Substitutions in a nanobody against a DUF4314 domain-containing protein

The starting design is a 124-residue nanobody (VHH) modelled against a DUF4314 domain-containing protein from Streptomycetaceae. All structures and binding outcomes here are predictions, untested by experiment.

Target sequence: MLLARVVQTCSGHPSQWDAWTADGQYLYLRYRHGEGCVERHPGPYTDTQETWDDGLSALVVEWDDGTERGVISLEDFLTASGRPALAPGASVSVGTGLGGR

Starting nanobody: QVQLVESGGGLVQAGGSLRLSCAASGRTSSFRAMGWFRQAPGKEREFVAAIRLSTGRTYYADSVKGRFTISRDNAKNTVYLQMNSLKPEDTAVYYCAASNTPDDPEAEEEYVYWGQGTQVTVSS

Folding the sequences together gives this model.
Amino acid sequence: MLLARVVQTCSGHPSQWDAWTADGQYLYLRYRHGEGCVERHPGPYTDTQETWDDGLSALVVEWDDGTERGVISLEDFLTASGRPALAPGASVSVGTGLGGR
Amino acid sequence: QVQLVESGGGLVQAGGSLRLSCAASGRTSSFRAMGWFRQAPGKEREFVAAIRLSTGRTYYADSVKGRFTISRDNAKNTVYLQMNSLKPEDTAVYYCAASNTPDDPEAEEEYVYWGQGTQVTVSS
């Protein structure tokens, strides 16, 4: 699973990113209290709360590193997740916190 | 079509123990956390304990830490609450709940599925 675009939506407590594959699959990335999570959500993202409420999100990976940290770099997050990786030439940026709008 | 069914409530003397069970049925594959909340007469419902279903990480309200233990059996889609050293202030209706979000497992607003509740009464 290769990410073509990653936008940081929160820099700490939690650390959070919106991410997309080249074919437009949305991934939700979050790190909070030592817990990391990567989820797929269907379609072009418009509202993760709606997909959670409808039970449509799919867990890719979740882990607990035993800490209470809420700050992690994207590189360390992806290494710990072990599954999504940056595609060559991926766009990585910092957003204003409006993921998927 | 999701159902959560609690069992194990009852009357117990202070210092005693009870074990609650919550069996989930239906479309449960989206569940990220299951937990217990309680509501005493005249009070707001409050968080008791939760467990992250994928990792087994547990969460407890300060008032129950060291006395209550949440556990899970993922094969049976069931969570348990072992309640030890019970006090009269633990008297409440205990609700099982399930959440689809990976976010705060202590936050009541994250839970979308709820059981009917089971009464726990602790006499002095």

Numbering runs sequentially along each chain and follows no antibody scheme. In CDR1, S30 rests on target G55, while R32 pairs with target E39 and lies against L59. CDR2 faces an acidic surface, where R52, S54, T55, R57 and Y59 meet a patch that includes target E35, E62, D64 and E68. In CDR3, N100, T101 and P102 gather around target W52, a helix residue, and D104 pairs with the target's own R32. Each mutant is built on the running best and compared with it.

1. R32→W is predicted to be strongly deleterious. The binder's arginine forms a salt bridge with target E39 and leans on L59, whereas the tryptophan mutant has no reliable placement. An indole could cover a leucine, but it is bulky and offers the glutamate no countercharge.

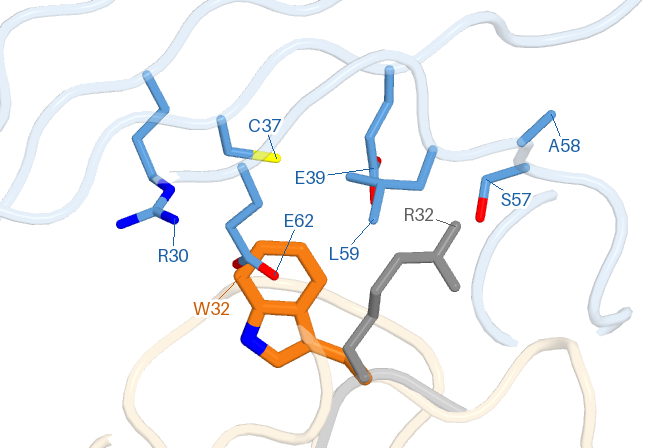
Binder R32→W overlaid on the earlier pose near target E39, L59 and E62, with the old side chain gray, the new one orange and target residues blue. Only one of the repeated predictions is pictured each time, with dashes for its possible hydrogen bonds; a bond that most other predictions lack is treated as absent in the text.

2. R32→L/D103→W is expected to reduce affinity sharply, and the complex cannot be modelled with confidence. Binder D103, in CDR3, only grazes target Y28, R30 and W52 beforehand. Losing the bridge to target E39 again could be enough to explain the result, so the tryptophan cannot be judged separately.

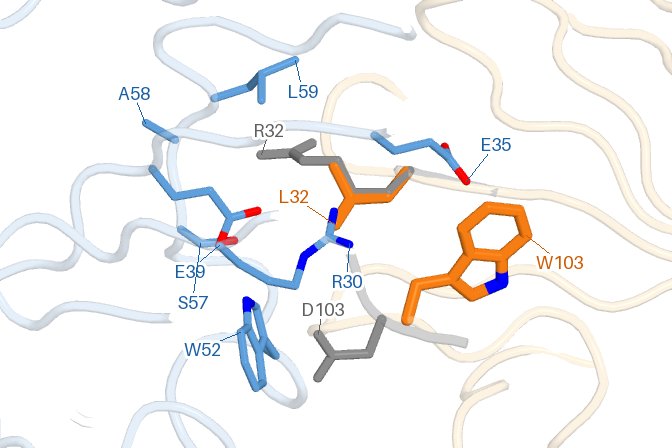
Binder R32→L/D103→W superposed on the earlier pose, with target R30, E39, W52 and L59.

3. With R52→N, the modelled interaction gets weaker. The binder's arginine bridges target E35 and E62, despite lying near the like charges of target R30 and R32. Asparagine is shorter and neutral, and no dependable pose emerges, suggesting that the attraction outweighs the repulsion.

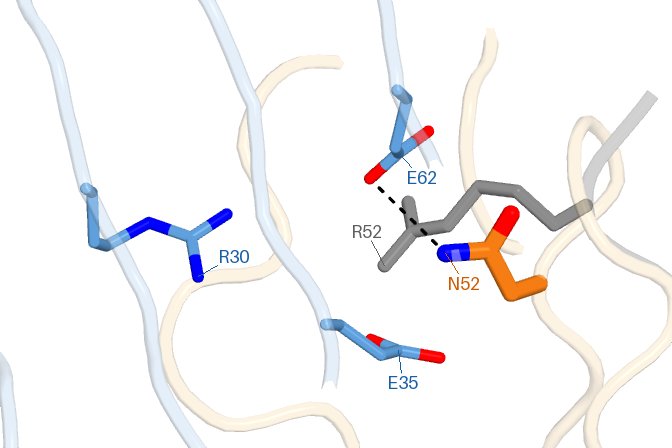
Binder R52→N beside target R30, E35 and E62.

4. S54→V is predicted to be beneficial. Serine hydrogen-bonds to target E62; valine gives up that bond but stays against E62 and reaches target L59. Binder R52 also loses its hold on E62. Nonpolar contact with the leucine seems to be worth more than these polar interactions, and the mutant becomes the running best.

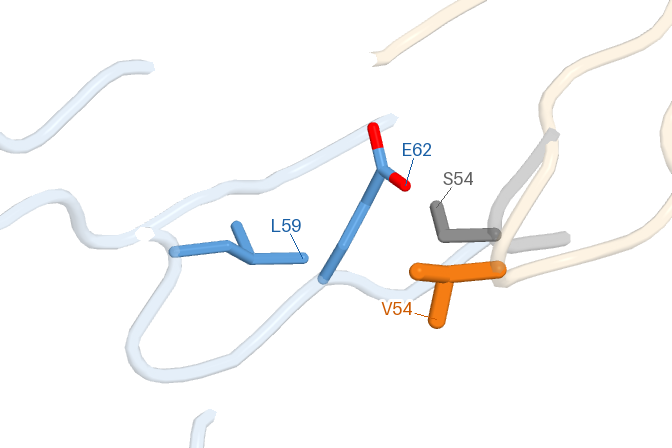
Binder S54→V with target L59 and E62.

5. R57→H is expected to reduce affinity greatly. The binder's arginine forms salt bridges with target E35, D64 and E68 and hydrogen-bonds to the backbone of H33. The histidine mutant finds no convincing pose, probably because a short, mostly uncharged ring cannot span this acidic cluster.

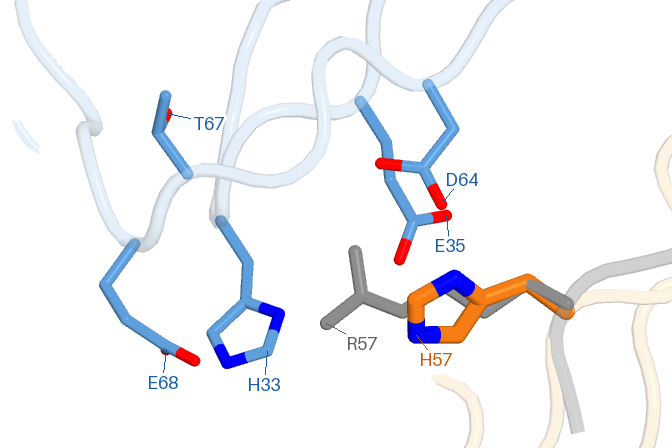
Binder R57→H among target H33, E35, D64, T67 and E68.

6. S30→P/Y59→T is predicted to be deleterious. Serine's contact with target G55 and tyrosine's hydrogen bond to target E35 disappear, and neither replacement touches the target consistently. The pose shifts: binder R52 regains target E62, but V54 leaves target L59, and binder R27 and N100 lose hydrogen bonds to the backbone of target D54 and W52, respectively. Proline's rigidity or threonine's short reach could be responsible.

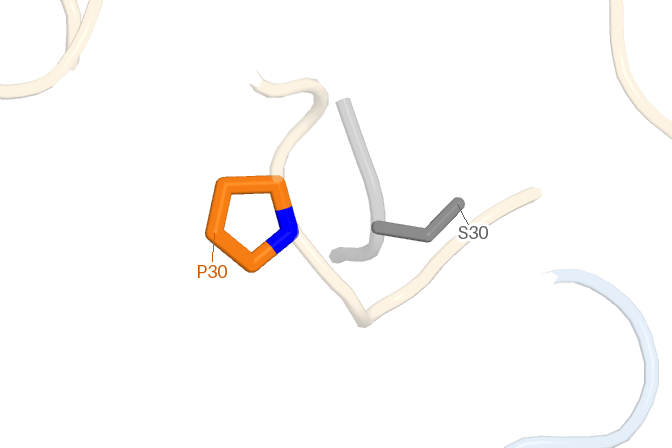
Binder S30→P, with the old binder laid onto the new pose and no target residue near enough to draw.

7. R52→D makes the modelled interaction much weaker, leaving no trustworthy pose. In the running best, this arginine pairs with target E35. Aspartate removes that bridge and would bring negative charge toward the glutamate, a likely source of repulsion.

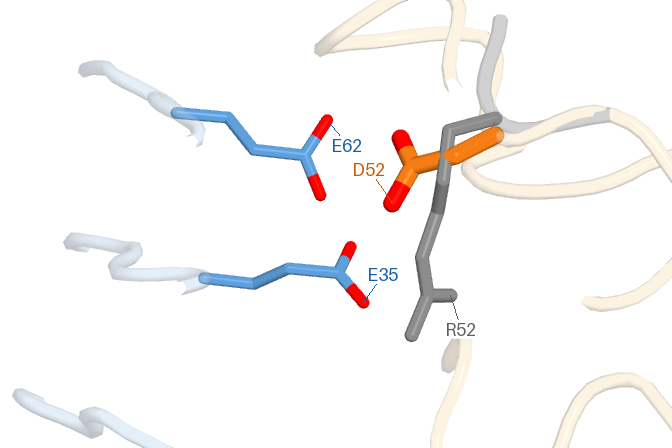
Binder R52→D overlaid on the earlier pose, beside target E35 and E62.

8. S30→A/V112→I is expected to enhance affinity. Alanine rests on target G55 as serine does, so that contact needs no hydroxyl. In CDR3, valine only brushes target D53, while the larger isoleucine settles against it. Binder D103 also gains a salt bridge to target R101. The benefit cannot be divided between the substitutions, and both enter the running best.

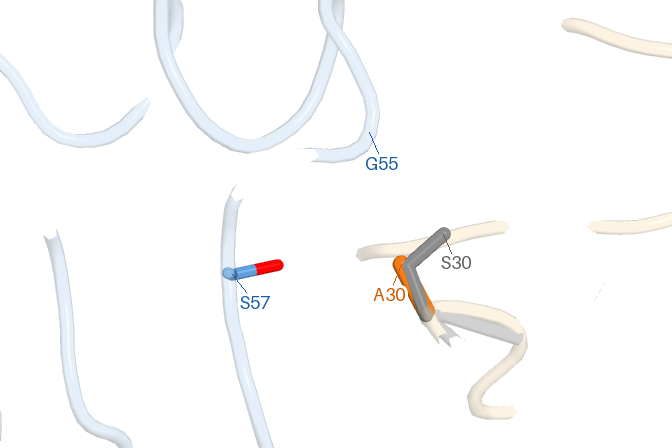
Binder S30→A near target G55 and S57.

9. R52→L/Y59→K is predicted to be highly deleterious. Both original side chains engage target E35, arginine by a salt bridge and tyrosine by a hydrogen bond. The mutant's placement is uncertain, so a lysine nearby does not appear to make up for losing them.

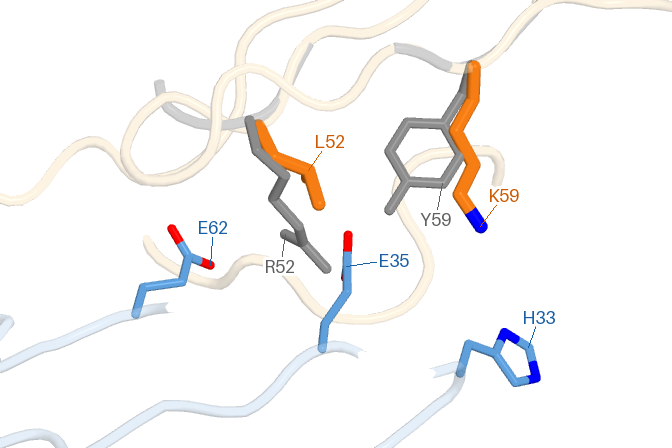
Binder R52→L/Y59→K superposed on the earlier pose, with target H33, E35 and E62.

10. With D103→F, the modelled interaction gets much stronger. Aspartate forms salt bridges with target R30 and R101; phenylalanine lies against both arginines and against target W52. A flat aromatic ring suits an indole and can make cation–π interactions with arginines, which plausibly outweighs the lost charge pairs. Binder R52 no longer presses on target E35, nor P102 on target C37. This mutant is the new running best.

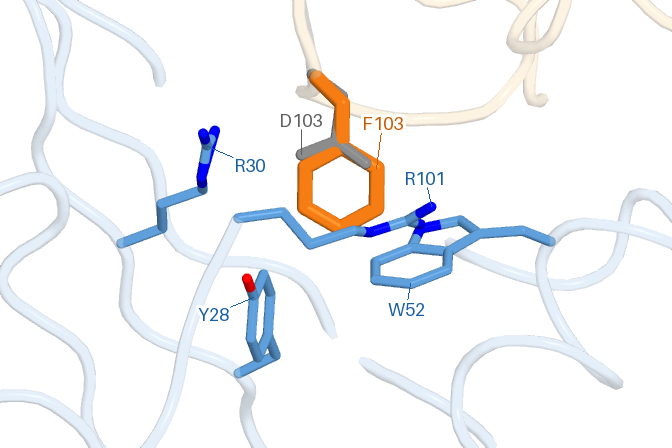
Binder D103→F amid target Y28, R30, W52 and R101.

11. F103→I is expected to reduce affinity substantially. Isoleucine keeps contact with target R30 and W52 and adds a backbone hydrogen bond to target R32, but misses R101. Binder R32 comes away from target C37 and L59, and new contacts from binder P102 and D104 do not compensate. Hydrophobicity alone seems insufficient at this position.

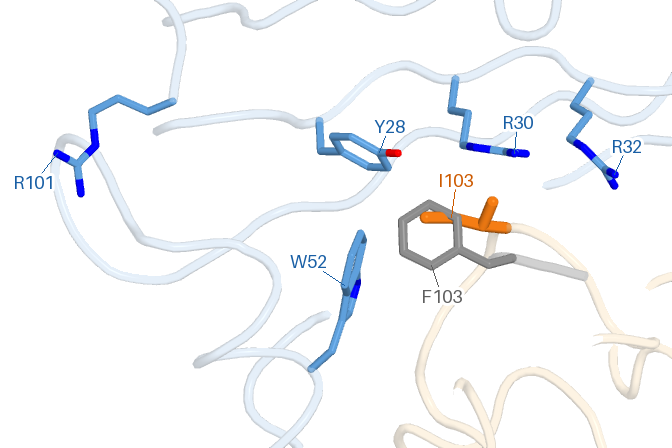
Binder F103→I with target Y28, R30, R32, W52 and R101.

12. T101→S/F103→G is predicted to be deleterious. Serine retains threonine's contact with target W52, but glycine keeps only a faint touch on target R30. Binder P102 gains target C37 and E39, while binder R32 loses target L59. The missing ring is the likelier cause, although the contacts do not explain why this costs less than isoleucine.

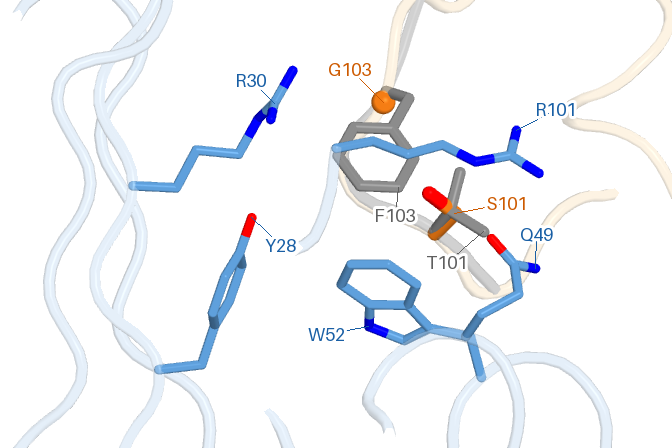
Binder T101→S/F103→G near target Y28, R30, Q49, W52 and R101.

13. The modelled interaction gets far weaker with N100→K. The binder's asparagine lies against target W52 and hydrogen-bonds to its backbone. With lysine there is no credible pose; a long, charged side chain probably cannot reproduce the compact amide's fit.

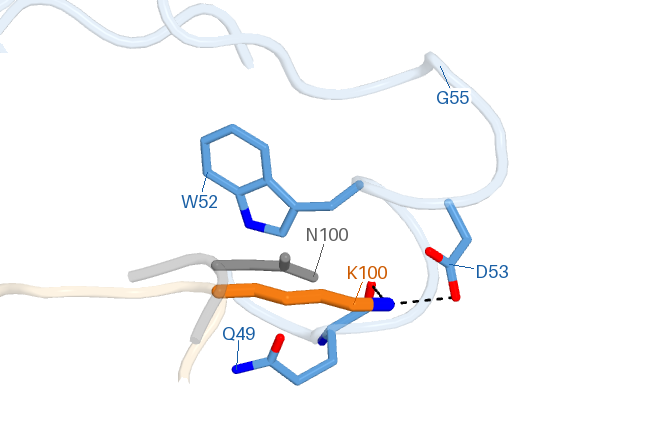
Binder N100→K beside target Q49, W52, D53 and G55.

14. T55→Q is predicted to be strongly deleterious. Threonine sits along target strand residues E62, W63 and D64, whereas glutamine contacts target L59 instead. The pose moves, and binder R32 loses its own contact with that leucine. The longer side chain may not fit where CDR2 runs close to the strand.

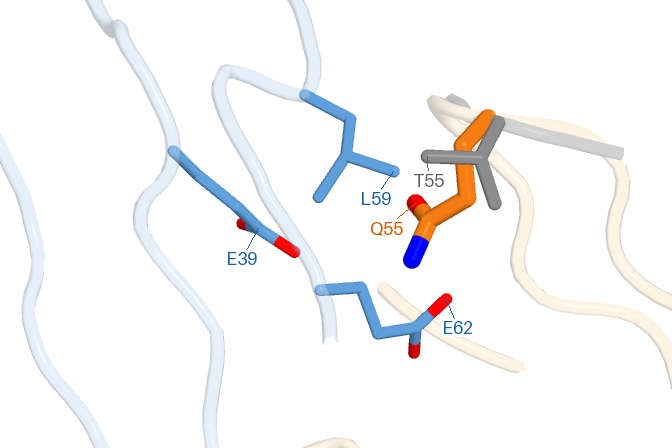
Binder T55→Q, with the old binder laid onto the new pose, near target E39, L59 and E62.

15. Y59→D/N100→G is expected to reduce affinity markedly, and no pose is well supported. The mutant removes the side chains that hydrogen-bond to target E35 and to the backbone of target W52. Aspartate also adds negative charge near an acidic patch. Either substitution could account for the loss.

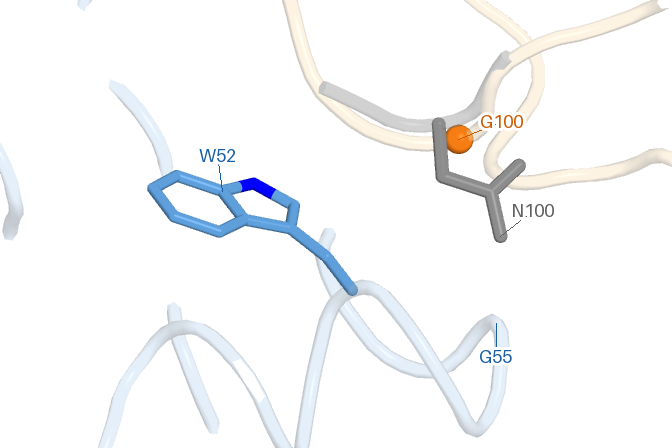
Binder N100→G overlaid on the earlier pose, with target W52 and G55.

16. Y59→I/T101→N makes the modelled interaction much weaker. Isoleucine loses the hydrogen bond to target E35 and makes no lasting contact. Asparagine stays on target W52 and adds a hydrogen bond to target R30. Elsewhere, binder R57 gains a bond to the backbone of target T67, but binder R32 loses target C37 and E62, and binder R52 nears the like charge of target R30. The lost tyrosine may contribute, though its effect is not isolated.

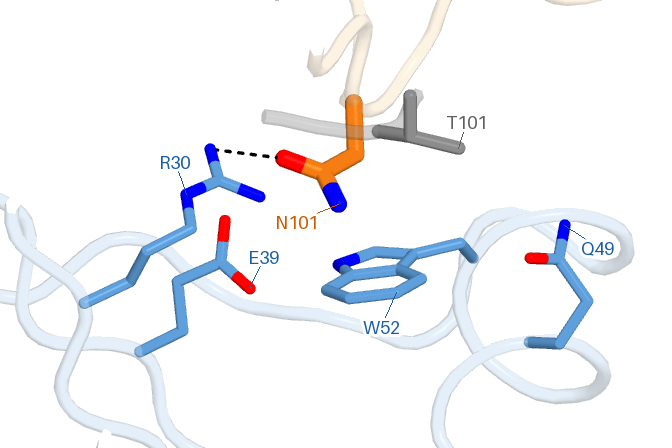
Binder T101→N among target R30, E39, Q49 and W52.

The best design overall is mutant 10, which carries S30→A/S54→V/D103→F/V112→I. Its interface is modelled with confidence, and it is predicted to bind far more strongly than the starting design.

Final nanobody: QVQLVESGGGLVQAGGSLRLSCAASGRTSAFRAMGWFRQAPGKEREFVAAIRLVTGRTYYADSVKGRFTISRDNAKNTVYLQMNSLKPEDTAVYYCAASNTPFDPEAEEEYIYWGQGTQVTVSS

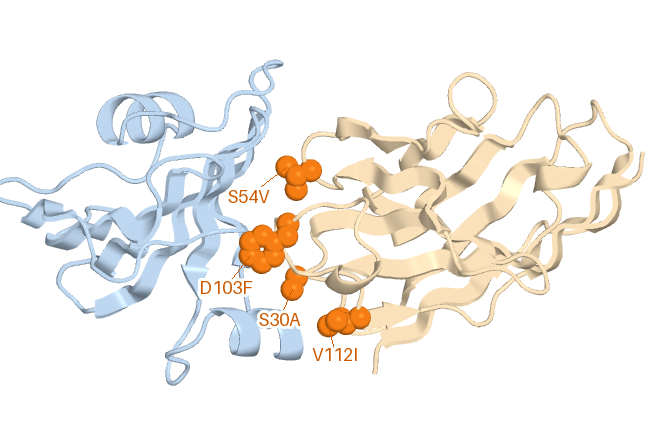
The final complex, with the target pale blue, the binder pale orange and side chains that differ from the start as orange spheres.

Against this target, the predictions favor arginines facing the acidic surface: binder R32 toward target E39 and E62, R52 toward E35, and R57 toward E35, D64 and E68. Every mutant that replaces one of these fares worse. Binder Y59 also reaches target E35 and looks worth keeping, although it is only ever changed alongside another residue.

In CDR3, the predictions favor phenylalanine at 103, against target R30, W52 and R101, with binder N100, T101 and P102 seated around the same tryptophan. Modest side chains suit the other contacts: valine at 54 on target L59, threonine at 55 along the strand and, as a pair, alanine at 30 and isoleucine at 112 on target G55 and D53. The changes to avoid are removing or reversing the arginines' charge, putting a long side chain at 55 or 100, and exchanging the ring at 103 for an aliphatic side chain.